# Reading the interface of a minibinder for a DUF3016 protein

The target is a DUF3016 domain-containing protein from Betaproteobacteria, possibly just one domain of it.

Target sequence: MQKILLSLSLFTLISSNTWAGDAKITWQNPEKYSDIRASHEVQERFQEKLFKHFDKVFTELAAQLPADSSLDITVTDFDLAGEIIPRPGSSVNEVRIIKEIYSPKITFNYVYTHKDQIVSGAENLRDMNYMSGVARSSHRAEFEYEEKMLRKWFVKLQKNKTFPIQ

Starting minibinder: SEEEKELKESRKQLLPFSIELYKKLEAHKNFKSEEDEERILDKIIKEVAKKYPSKLTELMVKELRFYDHEDLVFLSEIVINQLKKVL

Predicted starting complex, target first:
Amino acid sequence: MQKILLSLSLFTLISSNTWAGDAKITWQNPEKYSDIRASHEVQERFQEKLFKHFDKVFTELAAQLPADSSLDITVTDFDLAGEIIPRPGSSVNEVRIIKEIYSPKITFNYVYTHKDQIVSGAENLRDMNYMSGVARSSHRAEFEYEEKMLRKWFVKLQKNKTFPIQ
Amino acid sequence: SEEEKELKESRKQLLPFSIELYKKLEAHKNFKSEEDEERILDKIIKEVAKKYPSKLTELMVKELRFYDHEDLVFLSEIVINQLKKVL
């Protein structure tokens, strides 16, 4: 009963047959990213989880675009909020420390295509104030600081009509 | 199909939630700080979700936490308009 609802976002629930753009995400050279280090997990598994999480986020955003549109994203850098602090004598005791100076960043290029329209751009998203205010308790889940940046970026594009929204 | 029926039923539950959310957001436009804004928005979202309890509403509360007041007003109005078209 719950599987369909758990995999849907607000916008996919309201989509008609005239909405549902496609997304394609390329994670380019992730070994060069500024910080996608795991703290207590195997790095390969953590990285897979992170990419799967944001593949889903971008797909949900693209679903708000017209049918037959595509949104091609190439991520070139990813810097998780916080910083891993090594502990003497053991990497298994490393912890990710959240402080205001360790702001998150996501760098990507995008190409939007719909019929004859092509819109491209480059984004270097950074939230220098990601810790300002009292964090709502719902903001403490994994990757929420970074997800917030992307979702607010897309609302800004909608308000500015960068992509056609029907 | 079974999926289409579930989607339609979910949309019917979303509409009153979205309308109530929009109304409460419009009634509270001023905030002392970003901290105050986040606290008040969390309260409003949870109050509306309590009035319209469902599994769908639980999912909505999780998604809506990412947005500030201005964005929530914008998105809720879009959601209401789209739901009226498909319902």

All structures here are computed, and every statement about binding is a prediction from those models, not a measurement.

## The binder's loop and its flanking helices

What happens when p.Leu59Phe + p.Phe74Arg enter the starting design? Predicted binding is far weaker. In the parent, binder Leu59 on helix 3 rests against target Leu5 and Leu6, while Phe74 on helix 4 covers target Val155, Gln158 and Lys159. The variant cannot be placed reliably. A bulkier ring might crowd the leucines, or arginine might repel Lys159, but neither mutation can be blamed individually.

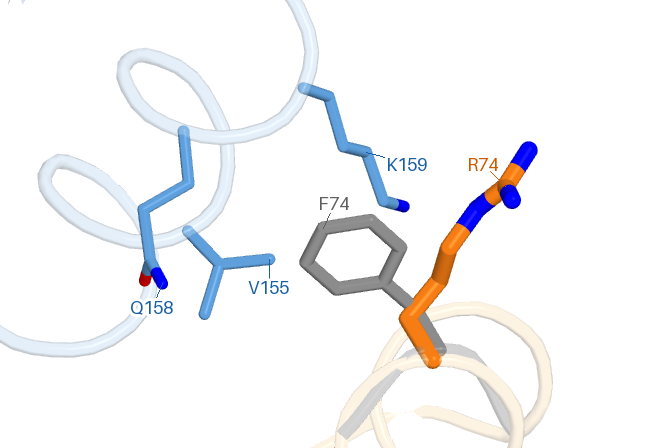
Binder p.Phe74Arg, overlaid on the parent's pose near target Val155, Gln158 and Lys159, with the old side chain gray, the new one orange and target residues blue. Each close-up shows one of several predicted models, with close polar atoms joined by dashes; the text follows the consensus of the predictions, so the two can differ.

How does p.Phe66Gln fare? Computed binding goes down sharply. Binder Phe66, in the loop between helices 3 and 4, lies against target Glu144, Glu147, Lys148 and Arg151, and with glutamine no dependable pose emerges. Charged side chains have hydrocarbon stems, which a polar amide may cover poorly.

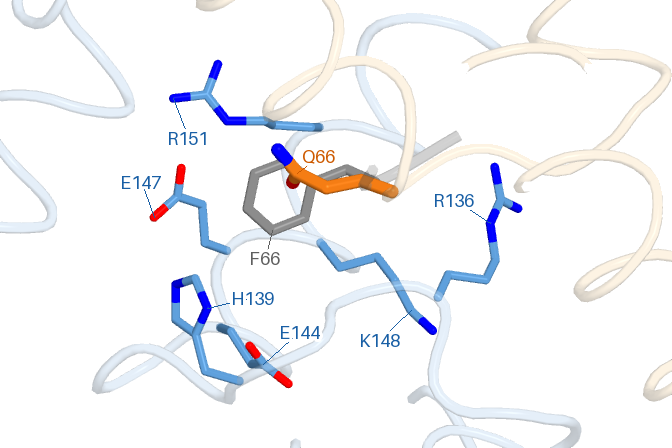
Binder p.Phe66Gln with target Glu144, Glu147, Lys148 and Arg151.

What does p.Glu70Trp do? Predicted affinity increases. On binder helix 4, Glu70 forms a salt bridge with target Lys159, which tryptophan only grazes. Elsewhere, binder Phe74 reaches target Ile165, Lys85 hydrogen-bonds to the backbone of target Gln166, and Val86 meets target Ser15, while binder Glu38 and Glu63 lose some contacts. The benefit may come from this resettling more than from the ring itself. This variant becomes the parent.

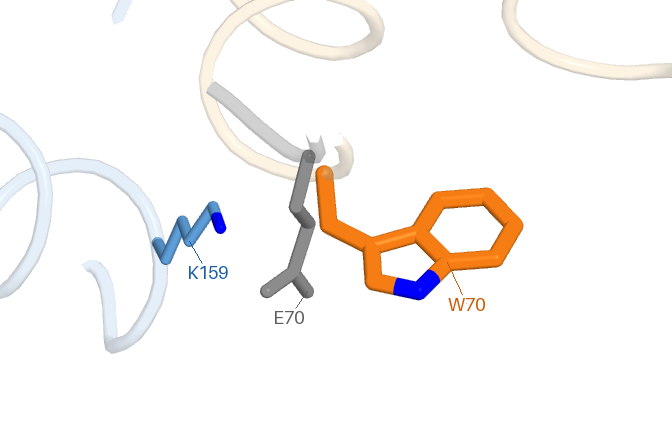
Binder p.Glu70Trp beside target Lys159.

What about p.Phe66Leu on this parent? The mutation is predicted to be strongly deleterious. The binder's phenylalanine contacts target Glu147, Lys148 and Arg151, whereas the leucine variant has no trustworthy placement. Leucine is also hydrophobic, and without a pose the contacts cannot explain the loss.

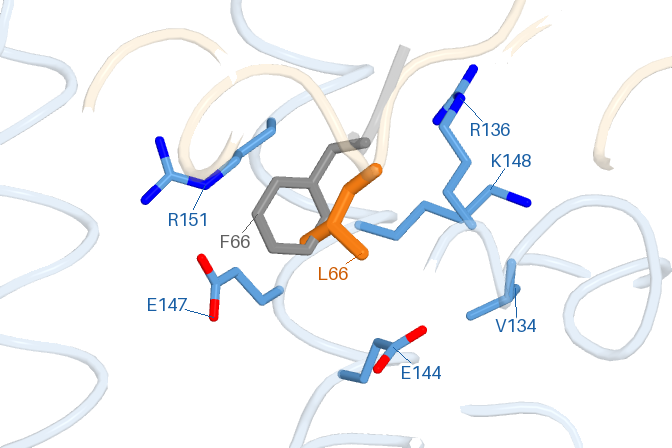
Binder p.Phe66Leu near target Arg136, Glu147, Lys148 and Arg151.

## Helix 2, the end of helix 4 and the loop

Where does p.Leu41Tyr take the design? Predicted binding is weaker. Leu41, on binder helix 2, only brushes target Arg136. Tyrosine leans against it more fully, and binder Glu34 gains contact with target Ser132. These additions do not account for the decline, and they show that more contact need not mean a better prediction.

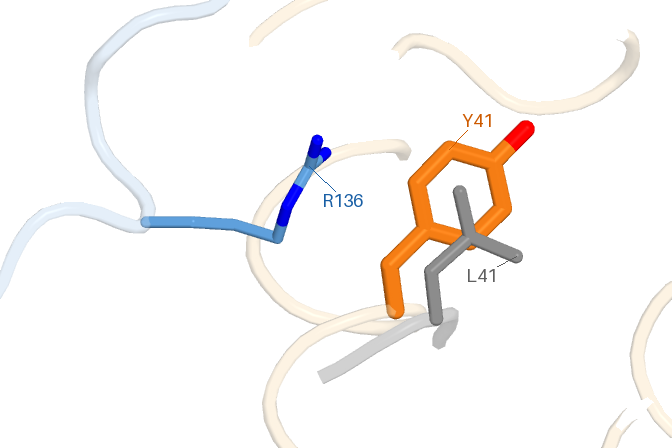
Binder p.Leu41Tyr beside target Arg136.

And what follows from p.Gln82Tyr? Predicted affinity decreases. Late in binder helix 4, Gln82 touches target Ile14 and Ser15. Tyrosine keeps both and adds a hydrogen bond to the backbone of target Ser16, but binder Val86 loses its contact with Ser15. The rigid ring may gain its bond at a neighbor's expense.

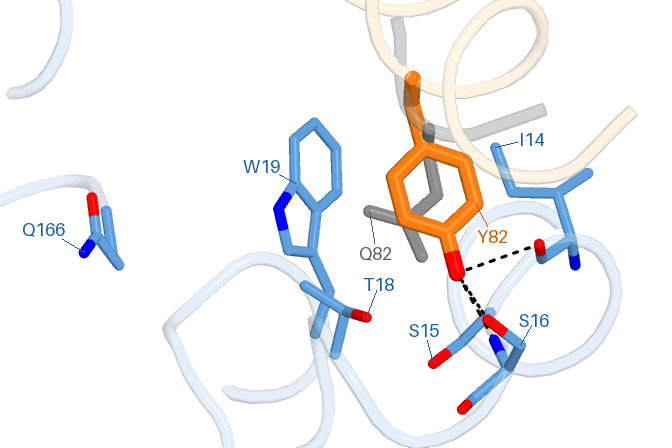
Binder p.Gln82Tyr with target Ile14, Ser15 and Ser16.

How does the interface respond to p.Tyr67Asp? Computed binding drops steeply. In the binder's loop, Tyr67 lays its side chain against target Arg151 and Val155 and hydrogen-bonds through its backbone to target Arg136. With aspartate, the model finds no convincing arrangement. A negative charge might seem suited to these arginines, but a short carboxylate probably cannot replace the ring's broad surface.

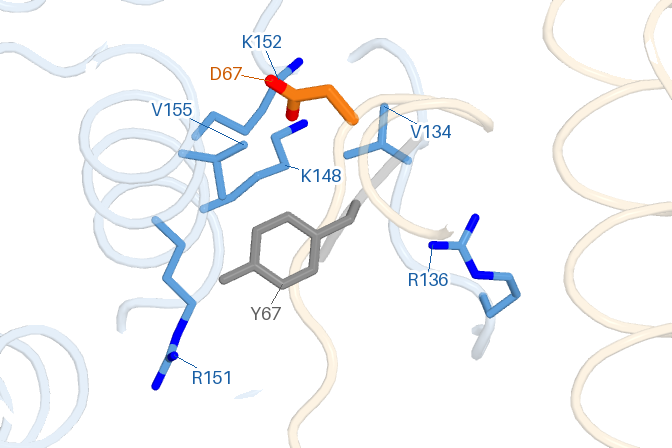
Binder p.Tyr67Asp, overlaid on the parent's pose near target Arg136, Arg151 and Val155.

What comes of p.Glu38Asn + p.Gln82Lys? The pair is predicted to be beneficial. On binder helix 2, Glu38 touches target Gly133 and Val134 and hydrogen-bonds to the latter's backbone, while Asn38 sits against target Arg136 instead. Binder Lys82 keeps target Ile14, trades Ser15 for Phe11 and Gln64, and hydrogen-bonds to the backbones of target Ala63 and Leu65. The binder's contacts with target Ile165 and Gln166 disappear.

Lysine's flexible stem can lie along hydrophobic groups while its tip reaches backbone carbonyls, which plausibly suits this site, though the credit cannot be divided between the mutations. Both are carried into the new parent.

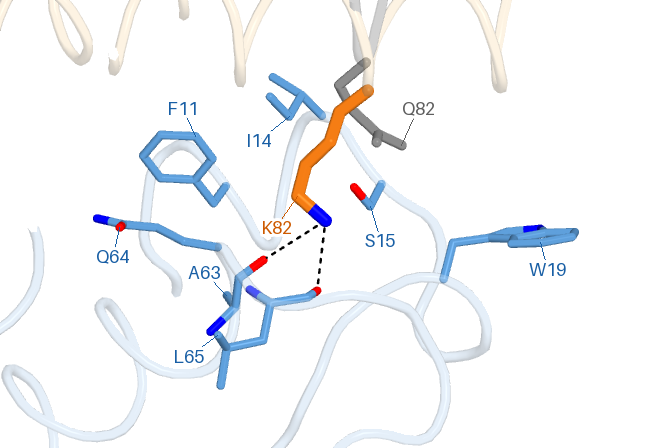
Binder p.Gln82Lys with target Phe11, Ile14, Ala63, Gln64 and Leu65.

## Helix 1

What is the effect of p.Glu4Asp? It is predicted to be neutral. Neither glutamate nor aspartate at this position on binder helix 1 makes lasting contact with the target, so shortening the side chain presumably disturbs little. The parent keeps Glu4.

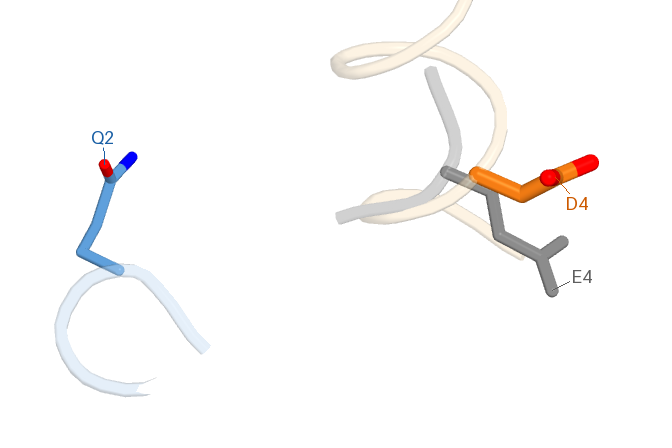
Binder p.Glu4Asp near target Gln2.

Next door, what does p.Glu3Tyr bring? Predicted affinity is essentially unchanged. Binder Glu3 touches target Met1, and tyrosine extends that contact to target Ile4 and Leu5. Covering hydrophobic residues often helps, but a chain end may be too mobile to reward it. The parent keeps Glu3.

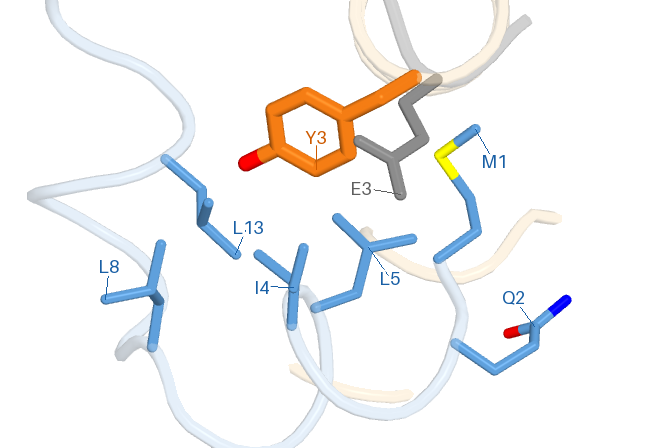
Binder p.Glu3Tyr with target Met1, Ile4 and Leu5.

## Helices 3 and 2

How does p.Glu63Arg turn out? Predicted binding is much weaker. Glu63, on binder helix 3, forms a salt bridge with target Arg151 while sitting near the like-charged target Glu60. Arginine reverses this, pairing with Glu60 and approaching the positive Arg151. Binder Met60 also loses target Leu10, and binder Leu75 loses target Val155. With one salt bridge merely exchanged for another, the cost may lie in the disturbed hydrophobic packing.

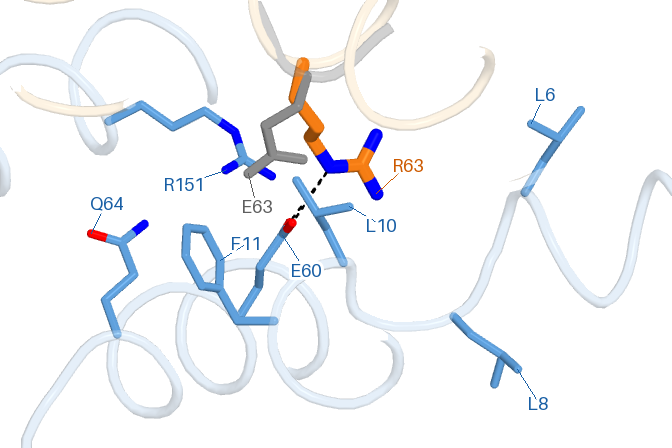
Binder p.Glu63Arg with target Leu10, Glu60 and Arg151.

Back on helix 2, what does p.Leu41Gln do? Computed binding goes down. In this parent, binder Leu41 rests against target Arg136, but glutamine holds no stable contact. Binder Lys82 also loses target Ala63 and Gln64, although new contacts form elsewhere with target Phe11 and Ile165. Since tyrosine also lowers the prediction, a medium-sized aliphatic side chain may fit best beside this arginine.

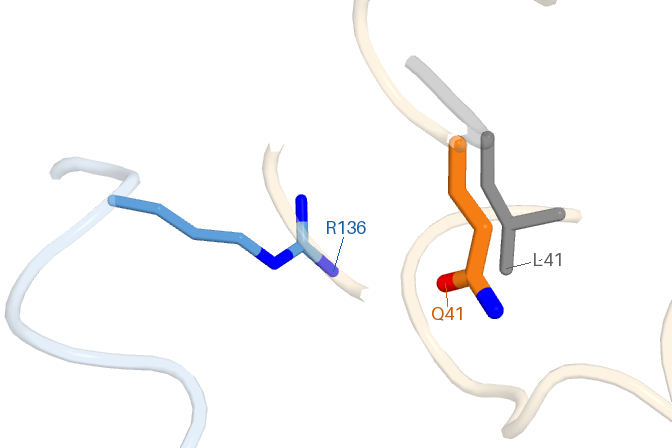
Binder p.Leu41Gln beside target Arg136.

## The start of helix 4 and the neighboring loop

What happens with p.Asp71Phe? Predicted affinity falls a long way. Early in binder helix 4, Asp71 forms salt bridges with target Lys152 and Lys159 and touches Val155 between them. The phenylalanine variant yields no reliable pose. A large, uncharged ring can make neither bridge and may also crowd the site.

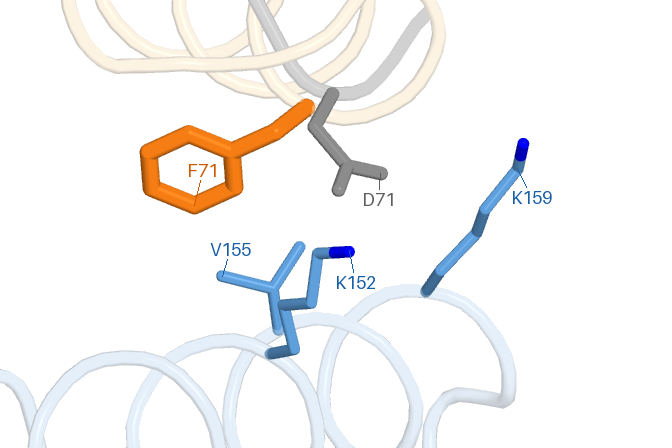
Binder p.Asp71Phe with target Lys152, Val155 and Lys159.

How does p.Asp71Pro compare with the parent? It is predicted to be highly deleterious. The binder's proline retains the contact with target Val155 but loses both salt bridges, while binder Trp70 picks up target Lys156. Touching the valine appears insufficient, and proline may additionally strain the helix.

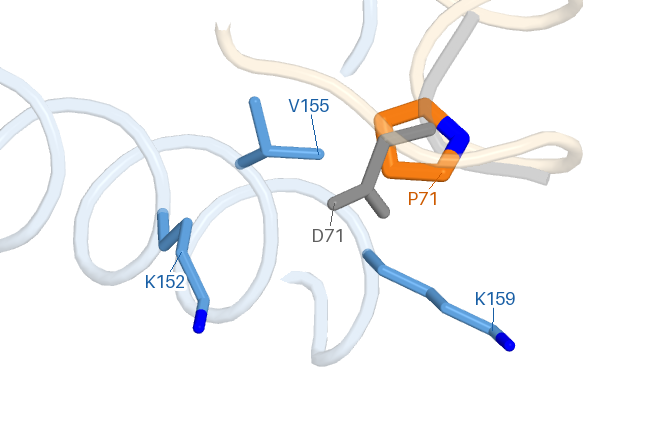
Binder p.Asp71Pro with target Lys152, Val155 and Lys159.

What do p.Met60Arg + p.Asp71Arg do together? Computed binding goes down greatly. On binder helix 3, Arg60 touches target Leu10 as methionine does. Binder Arg71 contacts target Val155 and Lys152 and hydrogen-bonds to the lysine's backbone, but replaces the salt bridges with a like-charge encounter.

Binder Trp70 gains target Val155 and Lys159, while the links from binder Glu63, Tyr67 and Lys82 to target Arg151, Arg136 and Ala63, respectively, are lost. Repulsion at 71 and a charge beside Leu10 are both plausible costs, which this variant cannot separate.

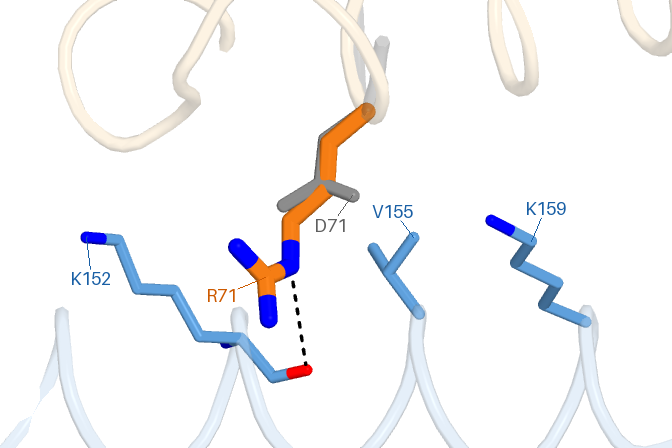
Binder p.Asp71Arg with target Lys152, Val155 and Lys159.

What does p.Phe66Leu do in the present parent? Predicted binding is far stronger. In the binder's loop, leucine keeps phenylalanine's contacts with target Glu144, Glu147, Lys148 and Arg151 and adds Ala135. Binder Tyr67 gains a hydrogen bond to target Gln64. Binder Glu63 gives up its bridge to target Arg151 but touches target Ser9 and bonds to the backbone of target Leu10, while binder Lys82 loses its bond to target Ala63.

The smaller side chain may let the loop settle more snugly. Yet the same mutation is predicted to be strongly deleterious before Asn38 and Lys82 are present, so its effect seems to depend on that background. This variant becomes the parent.

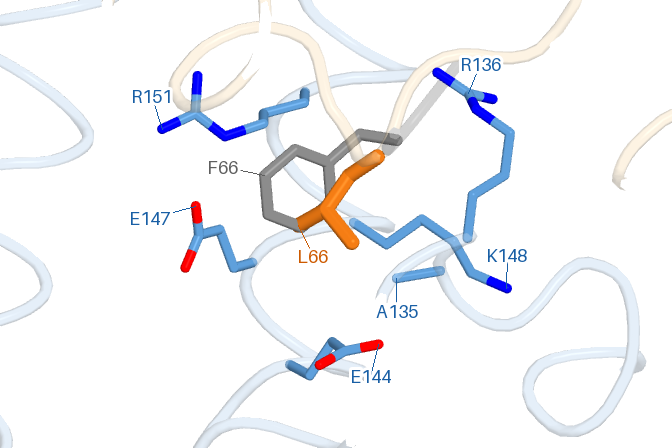
Binder p.Phe66Leu with target Ala135, Glu144, Glu147, Lys148 and Arg151.

And what of p.Asp71Glu? Predicted affinity decreases markedly. Binder Asp71 now touches target Val155 and pairs with target Lys159, whereas glutamate keeps the valine and pairs with target Lys152 instead. Binder Trp70 gains target Val155 and Lys159, but binder Leu66 loses target Arg151, Tyr67 loses its bond to target Gln64, and Glu63 leaves target Glu60. The charge is unchanged, so one extra methylene may be enough to shift the neighboring loop.

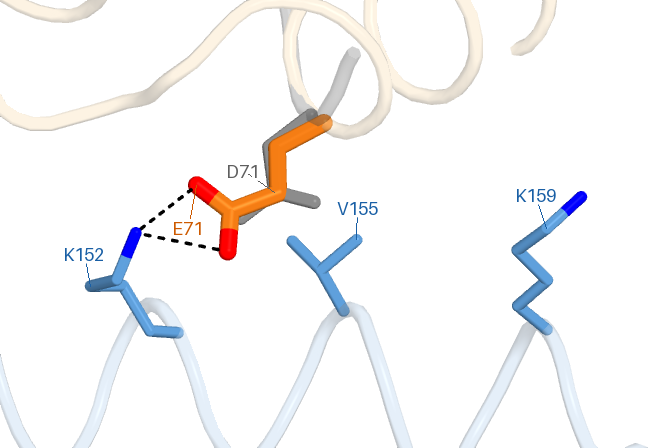
Binder p.Asp71Glu with target Lys152, Val155 and Lys159.

## The whole interface

The best design carries p.Glu38Asn + p.Phe66Leu + p.Glu70Trp + p.Gln82Lys. Its interface is confidently modeled, and its predicted binding is far stronger than that of the starting design.

Final minibinder: SEEEKELKESRKQLLPFSIELYKKLEAHKNFKSEEDENRILDKIIKEVAKKYPSKLTELMVKELRLYDHWDLVFLSEIVINKLKKVL

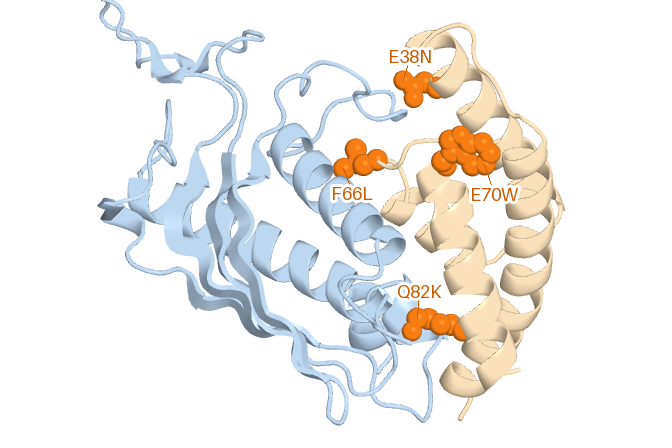
The final complex, with the target pale blue, the binder pale orange and the side chains that differ from the start as orange spheres.

So what does this target want? The predictions favor a closely fitted binder loop and start of helix 4, facing the target helix from Glu144 to Lys159. That means a hydrophobic residue at binder position 66, with leucine preferred once Asn38 and Lys82 are present, tyrosine at 67 against target Arg151 and Val155, and a short acid at 71 within reach of target Lys159. Binder Phe74 and Leu75 add to the cover over target Val155. Tryptophan is favored over glutamate at binder position 70, though it has no steady target contact in the final model.

Around this center, the models favor binder Leu41 beside target Arg136, Glu63 near the backbone of target Leu10, and Lys82, together with Asn38, with the lysine reaching the backbone of target Leu65. Hydrophobic binder residues at 56, 59, 60, 78, 79 and 83 cover target Leu10, Phe11, Leu13 and Ile14, although their individual contributions remain untested. Binder positions 3 and 4 appear tolerant.

The predictions argue against glutamine at binder position 66, aspartate at 67, arginine at 63, tyrosine or glutamine at 41, and tyrosine at 82. They also disfavor every replacement tried for binder Asp71, even glutamate, which suggests that this site needs the right length as well as the right charge.